# Nanobody substitutions against the S4 domain of a tyrosine--tRNA ligase

The nanobody covered a patch of β-strands, flanked by loops and part of a helix, on the S4 RNA-binding domain of tyrosine--tRNA ligase from Opitutus terrae. All structures were predicted, and effects on binding were computed from them rather than measured.

Target sequence: APLVELLVHAGLAPSKGQARKDIDGGGIYVNNARVGEASRAVTTGELLFGKYLLLRKGKRTYTVVKI

Starting nanobody: QVQLVESGGGLVQPGGSLRLSCAASGFTFESFEDLVLGWFRQAPGQGLEAVAAIEADGGETYYADSVKGRFTISRDNSKNTLYLQMNSLRAEDTAVYYCAAWGPPPGSSDVYGFYWGQGTLVTVSS

The two are predicted to dock like this:
Amino acid sequence: APLVELLVHAGLAPSKGQARKDIDGGGIYVNNARVGEASRAVTTGELLFGKYLLLRKGKRTYTVVKI
Amino acid sequence: QVQLVESGGGLVQPGGSLRLSCAASGFTFESFEDLVLGWFRQAPGQGLEAVAAIEADGGETYYADSVKGRFTISRDNSKNTLYLQMNSLRAEDTAVYYCAAWGPPPGSSDVYGFYWGQGTLVTVSS
Repeated sequence: APLVELLVHAGLAPSKGQARKDIDGGGIYVNNARVGEASRAVTTGELLFGKYLLLRKGKRTYTVVKI
Repeated sequence: QVQLVESGGGLVQPGGSLRLSCAASGFTFESFEDLVLGWFRQAPGQGLEAVAAIEADGGETYYADSVKGRFTISRDNSKNTLYLQMNSLRAEDTAVYYCAAWGPPPGSSDVYGFYWGQGTLVTVSS
């Protein structure tokens, strides 16, 4: 699934446009690793235990999405 | 307030064993049927790796392929404590180990709150 769509779904961004800006600005982490490509998709190989994705915005805003 | 505090880390030789503990406060494991408890680790210069997880109702356990057969996750609800038994330790197991808890807030089935502790260092070295 596209990362920007997951960020909106998780409530970490209010829109895909803002999610893209947040990624480009370096404030978005997937499984606690910074991501820089707003057009990327999350693959099944990145899922924790095959089910979960840990998203972070900034220093302390964490959300887990069950896929 | 929710708090998770890890303990039991230290220096151990390859082939050795350690048992990590994670004491939870601000909630009880039994209060949340859908809660997932787990262990993550992070080695220097690397991303976060999921190590093991256990579902709150005593259901499924999950392990990273790198630790299967060597690590065992368990929990003691009466002590509100999560454990990770680590056997046959290897140098590549060296990392800060974090206890974590996550579960769905009311009214959501796929977006979860996530909490983790400060970590406990495990060093496997001869």

Numbering is sequential along each chain and follows no antibody scheme. Residues belong to the nanobody unless assigned to the target.

In the starting model, W102, Y112 and F114 of CDR3 lay across target strand residues Y52, L54, Y62, V64 and K66, while D110 and V111 reached the target helix carrying H9 and A10. CDR2 met target F49 and K51, and the framework touched target N32, L48, F49 and Y62. Each step was made on, and compared with, the best design up to that point, termed the parent.

## The periphery of CDR2 and CDR3

Step 1 introduced E60->S + P104->R, replacing a CDR2 and a CDR3 residue that had no persistent contact with the target. The pair was predicted to be neutral and was not retained. Neither new side chain engaged the target, although A50 lost its contact with target L48.

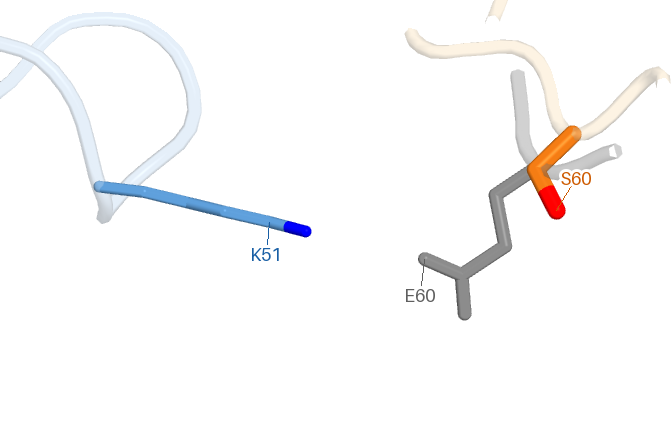
E60->S near target K51, with the old side chain in gray, the new one in orange and the target residue in blue. In every panel, a dashed line is a polar contact in that particular model; the description keeps to bonds found in a majority of the models.

In step 2, G58->S replaced a CDR2 glycine that lay outside the interface. Predicted affinity was about the same, and the parent was kept. The serine found no partner, and a loss of packing between W102 and target F49 carried no evident cost.

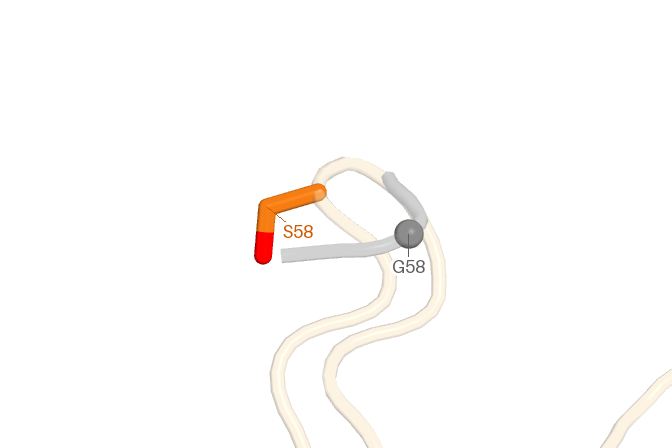
G58->S, with no target residue near enough to be shown.

## The CDR3 segment along the target strand

Step 3 tested D110->F. The aspartate had rested against target H9 and K66, forming a hydrogen bond to H9 and a main-chain hydrogen bond with K66. The substitution was expected neither to help nor to hurt, and was set aside. Phenylalanine only grazed target V64, V65 and K66, and V111 lost contact with target H9. The contacts did not explain why these losses were tolerated.

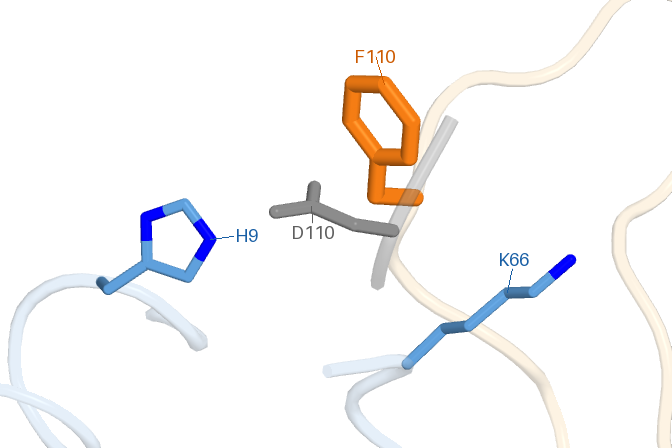
D110->F beside target H9 and K66.

Y112->H, in step 4, replaced a tyrosine that lay against target Y52, V64 and K66 and paired its backbone with that of V64. Predicted affinity was essentially unchanged, so the tyrosine stayed. Histidine kept the backbone bond and the packing against target V64 and K66 but no longer reached target Y52, and W102 lost target F49. A smaller aromatic ring apparently sufficed to maintain the pairing.

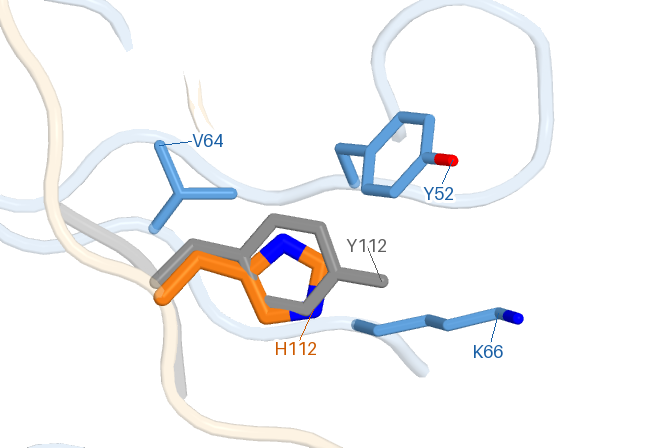
Y112->H with target Y52, V64 and K66.

## CDR1 and the flanks of CDR3

Step 5 combined T28->S + G113->Y, in CDR1 and CDR3, where neither original residue had a stable target contact. Predicted affinity was higher, and this design became the parent. The new residues also stayed off the target, but in the framework F40 gained packing against target F49 and Q42 formed a hydrogen bond to target N32. Replacing a flexible glycine between Y112 and F114 may have steadied CDR3, although this step could not separate the two substitutions.

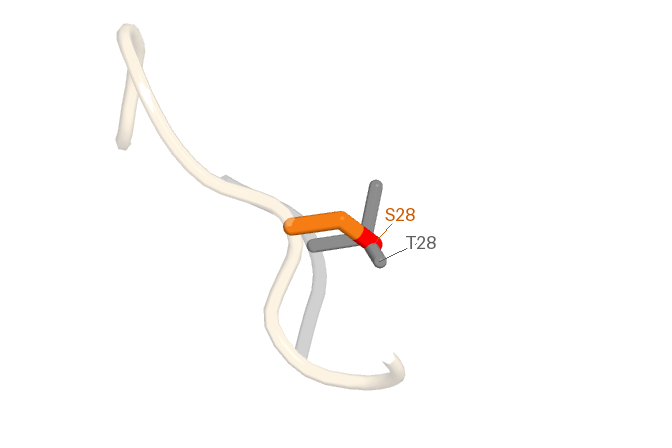
T28->S, with no target residue within drawing distance.

In step 6, W102->Y exchanged the tryptophan that sat against target F49 and Y52 for another aromatic residue. This was expected to reduce affinity greatly, and it was rejected. The variant could not be placed reliably on the target. The broad indole probably filled the space beside these target rings, or supported CDR3, in a way that the smaller phenol could not.

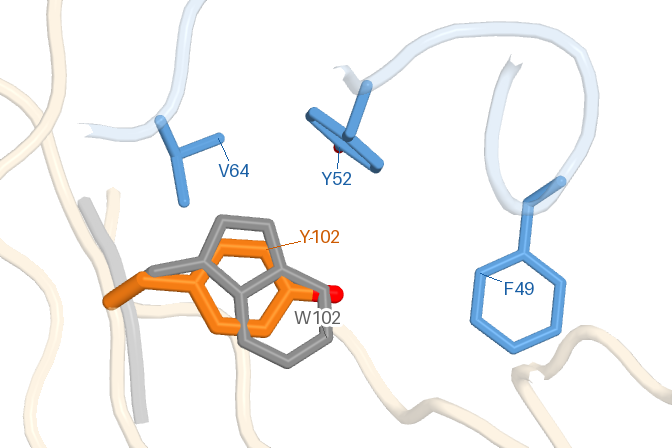
W102->Y with target F49, Y52 and V64.

Step 7 made L35->V at a CDR1 position with no lasting target contact. The substitution was predicted to be beneficial and was carried forward. Valine did not engage the target either, and D110 ceased to pack against target K66. The contacts offered no explanation, though an effect on packing within the nanobody was possible.

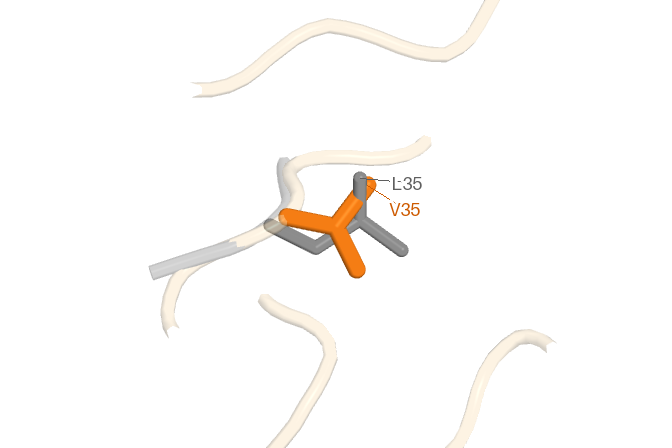
L35->V, with no target residue close enough to appear.

F32->S followed in step 8, removing a CDR1 ring that had no steady partner on the target. Little change in affinity was predicted, and the parent stood. Serine likewise made no contact, suggesting that the interface did not depend on bulk here.

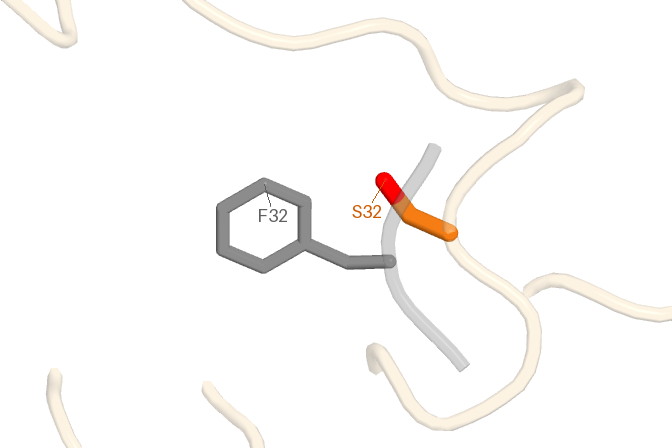
F32->S, too far from the target for any of its residues to be drawn.

Step 9 applied Y113->S to the tyrosine acquired in step 5, which had no persistent target contact. Predicted affinity was lower, and Y113 was retained. Serine also lay clear of the target. The preference for tyrosine was therefore probably indirect, perhaps through the shape of CDR3, and was consistent with Y113 having contributed to the earlier gain.

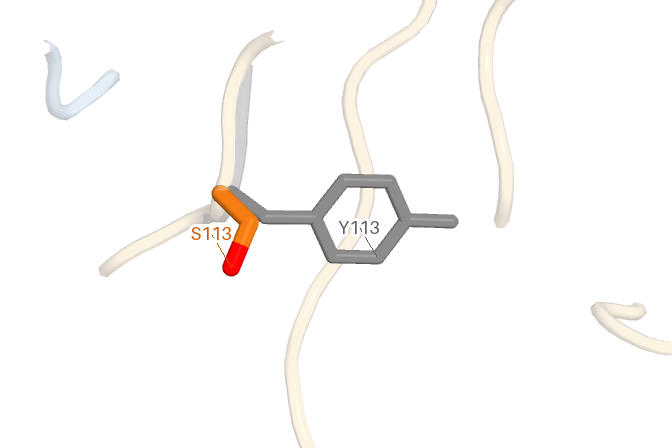
Y113->S, with no target residue in range.

In step 10, P105->V replaced a CDR3 proline outside the contact surface. It was expected to enhance affinity, and the variant became the parent. Valine made no stable contact itself, but D110 regained its packing against target K66 while W102 lost contact with target V64. Releasing the proline's backbone constraint may have let the loop settle differently.

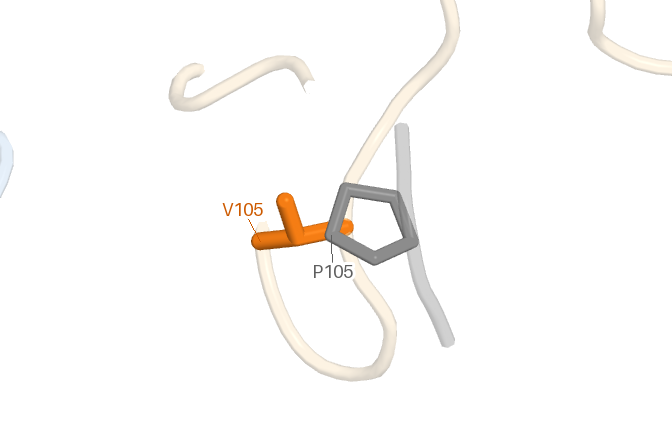
P105->V, with no target residue near enough for display.

## CDR3 at the target helix and strands

Step 11, V111->G, removed the side chain that had packed against H9 and A10 of the target helix. The change was predicted to be strongly deleterious and was discarded. Glycine held no contact, and D110 lost its hydrogen bond to target H9 along with its backbone bond and packing at target K66. New hydrogen bonds from Y62 to target K51 and from Y112 to target T63, with renewed packing of W102 on target V64, did not compensate. The valine probably anchored this part of the loop and positioned its neighbor.

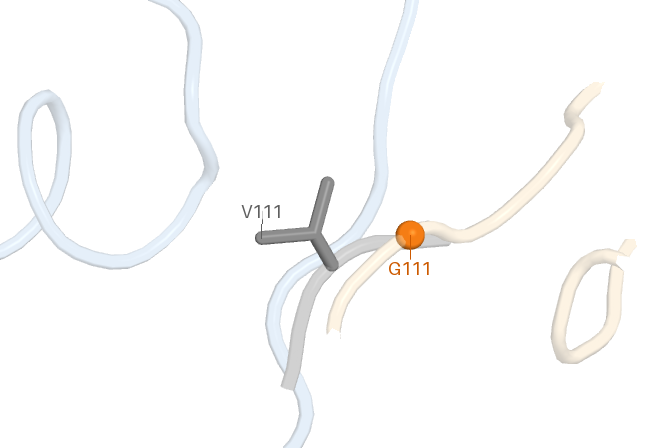
V111->G, with the old nanobody superposed on the new pose and no target residue close enough to be drawn.

Step 12 paired D110->Y + Y112->D. The original residues had formed main-chain bonds with target K66 and V64, respectively, and had also contacted target H9 and Y52. Predicted affinity was far lower, and the parent was kept. No reliable binding pose emerged. A short, charged aspartate was probably a poor match for the nonpolar surface of target Y52 and V64, but a contribution from Y110 could not be excluded.

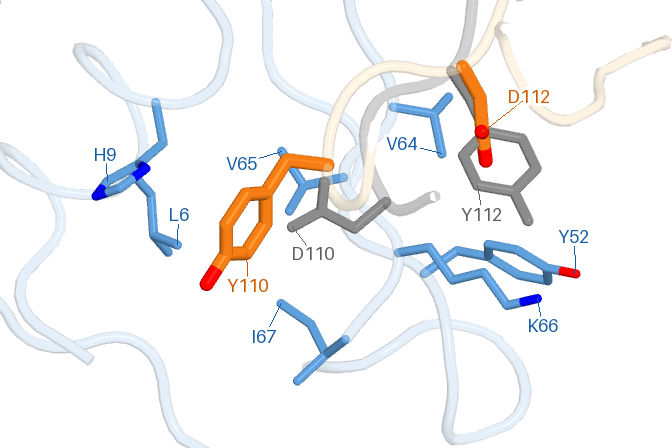
D110->Y + Y112->D among target residues including H9, Y52, V64 and K66.

## CDR2, CDR1 and the surface around target Y52 and K66

Step 13 repeated G58->S on the current parent, in which the glycine still lacked a target contact. It was again predicted to be neutral and was not adopted. Serine remained outside the interface, as in step 2.

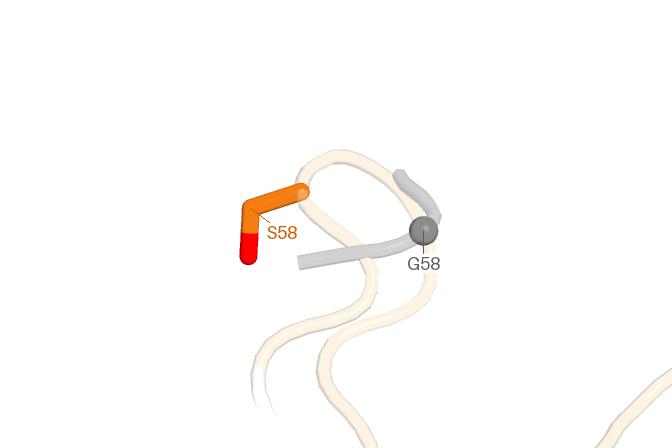
G58->S in the later parent, with no target residue in range.

In step 14, A53->I + Y112->W enlarged two interface residues: the alanine had touched target F49, and the tyrosine target Y52, V64 and K66. The pair was expected to hurt binding considerably and was dropped. In a shifted pose, I53 contacted target F49 and Y52, while W112 kept target Y52 and K66 but traded target V64 for a backbone hydrogen bond to target T63. Nanobody L48 and E55 found new contacts, whereas F40 left target L48 and F49, and Q42 lost its bond to target N32. Added bulk at either position may have pushed the nanobody out of register.

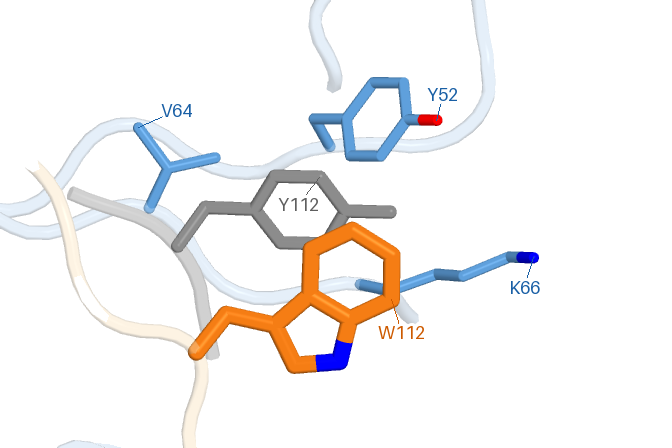
Y112->W with target Y52, V64 and K66.

Step 15 introduced V36->I + Y112->I. The CDR1 valine had only brushed target Y52, while the tyrosine had packed against target Y52, V64 and K66. A large reduction in affinity was predicted, and neither substitution was kept. The complex could not be modelled with confidence. A branched aliphatic side chain may have been a poor replacement for the flat ring at 112, or I36 may have crowded the loops.

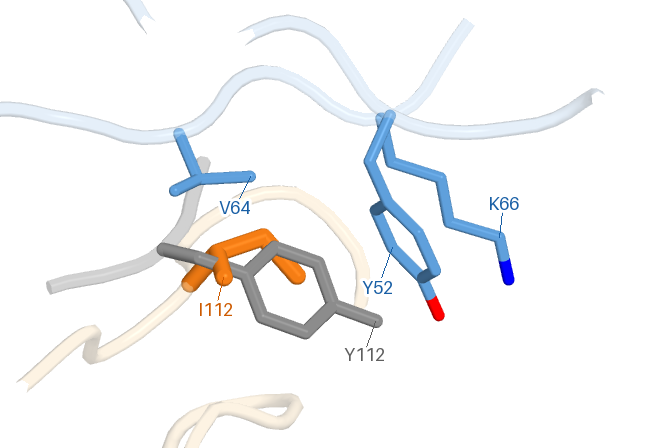
Y112->I with target Y52, V64 and K66.

Step 16 tested S109->E + D110->Y, where the serine had lightly touched target K66 and the aspartate had bonded to target H9 and K66. Predicted affinity was much lower, leaving the parent in place. E109 had no stable contact, and Y110 kept only the main-chain bond to target K66. V111 lost target H9, although nanobody L48 gained contacts with target N31 and N32. Because D110->F had also given up the H9 contacts and was predicted to be neutral, their loss alone did not account for the result. The glutamate, the tyrosine hydroxyl or the changed parent may have mattered.

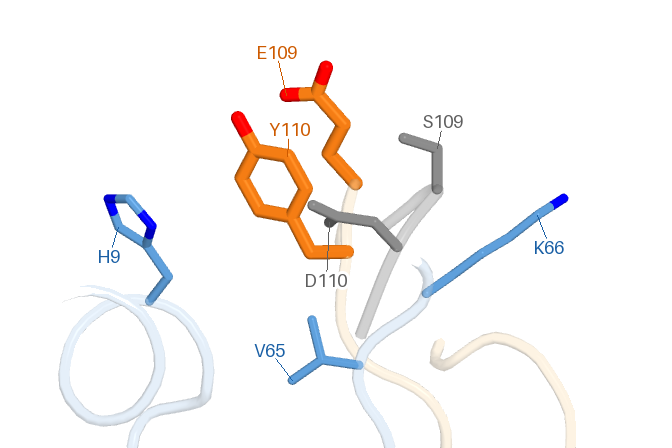
S109->E + D110->Y beside target H9, V65 and K66.

In step 17, D34->E + P104->R altered CDR1 and CDR3 residues that had no regular contact with the target. The pair was expected to leave affinity about the same and was not retained. E34 just reached target Y52 and K66, and R104 remained free of the target. Nanobody L48, Y62 and W102 gained contacts with target N32, K51 and V64, respectively, but these apparently added little.

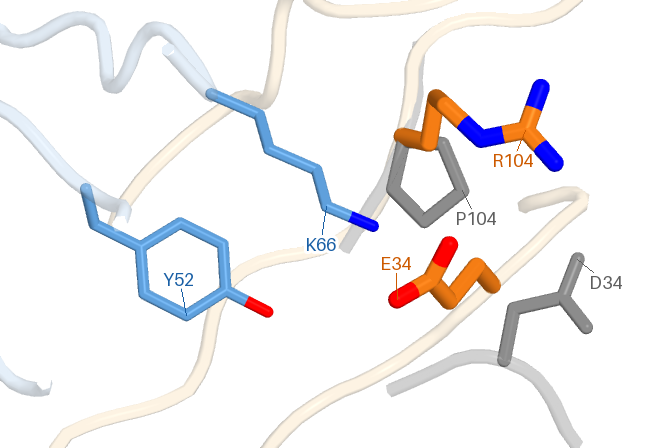
D34->E + P104->R with target Y52 and K66.

## The interface as a whole

The best design was the parent established in step 10, carrying T28->S + L35->V + P105->V + G113->Y. Its predicted affinity was far higher than that of the starting nanobody, and its interface was modelled with moderate confidence.

Final nanobody: QVQLVESGGGLVQPGGSLRLSCAASGFSFESFEDVVLGWFRQAPGQGLEAVAAIEADGGETYYADSVKGRFTISRDNSKNTLYLQMNSLRAEDTAVYYCAAWGPVPGSSDVYYFYWGQGTLVTVSS

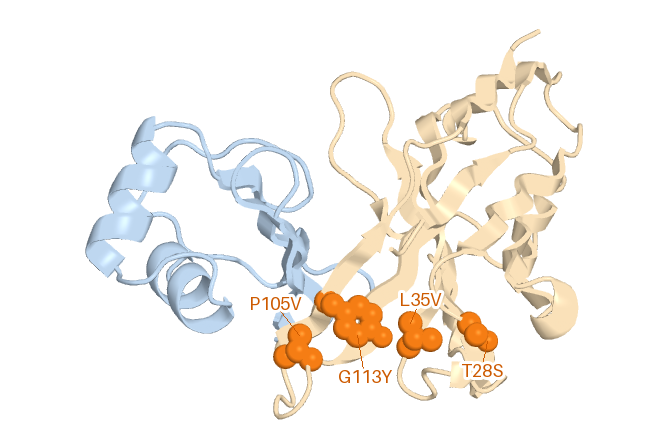
The final complex, with the target in pale blue, the nanobody in pale orange and the side chains that differ from the start as orange spheres.

The predictions favored an aromatic surface over the target strands, with W102 on target F49 and Y52, Y112 along target Y52, V64 and K66, and F114 and W116 on target L54 and Y62. Beside it, V111 supplied a small nonpolar anchor on the target helix, and D110 and Y112 paired with the target backbone. F40, A50, A53 and nanobody Y62 surrounded target F49, and Q42 bonded to target N32, although these positions, like F114 and W116, were never varied alone.

All predicted gains came from positions without persistent target contacts, where valine at 35 and 105 and tyrosine at 113 were preferred. Within the interface, the predictions favored keeping tryptophan at 102, valine at 111 and a single aromatic ring, tyrosine or histidine, at 112. Position 110 accepted aspartate or, in the starting design, phenylalanine. The changes to avoid on this evidence were tyrosine at 102, glycine at 111 and serine at 113, together with the combinations that placed tyrosine at 110 or aspartate, isoleucine or tryptophan at 112.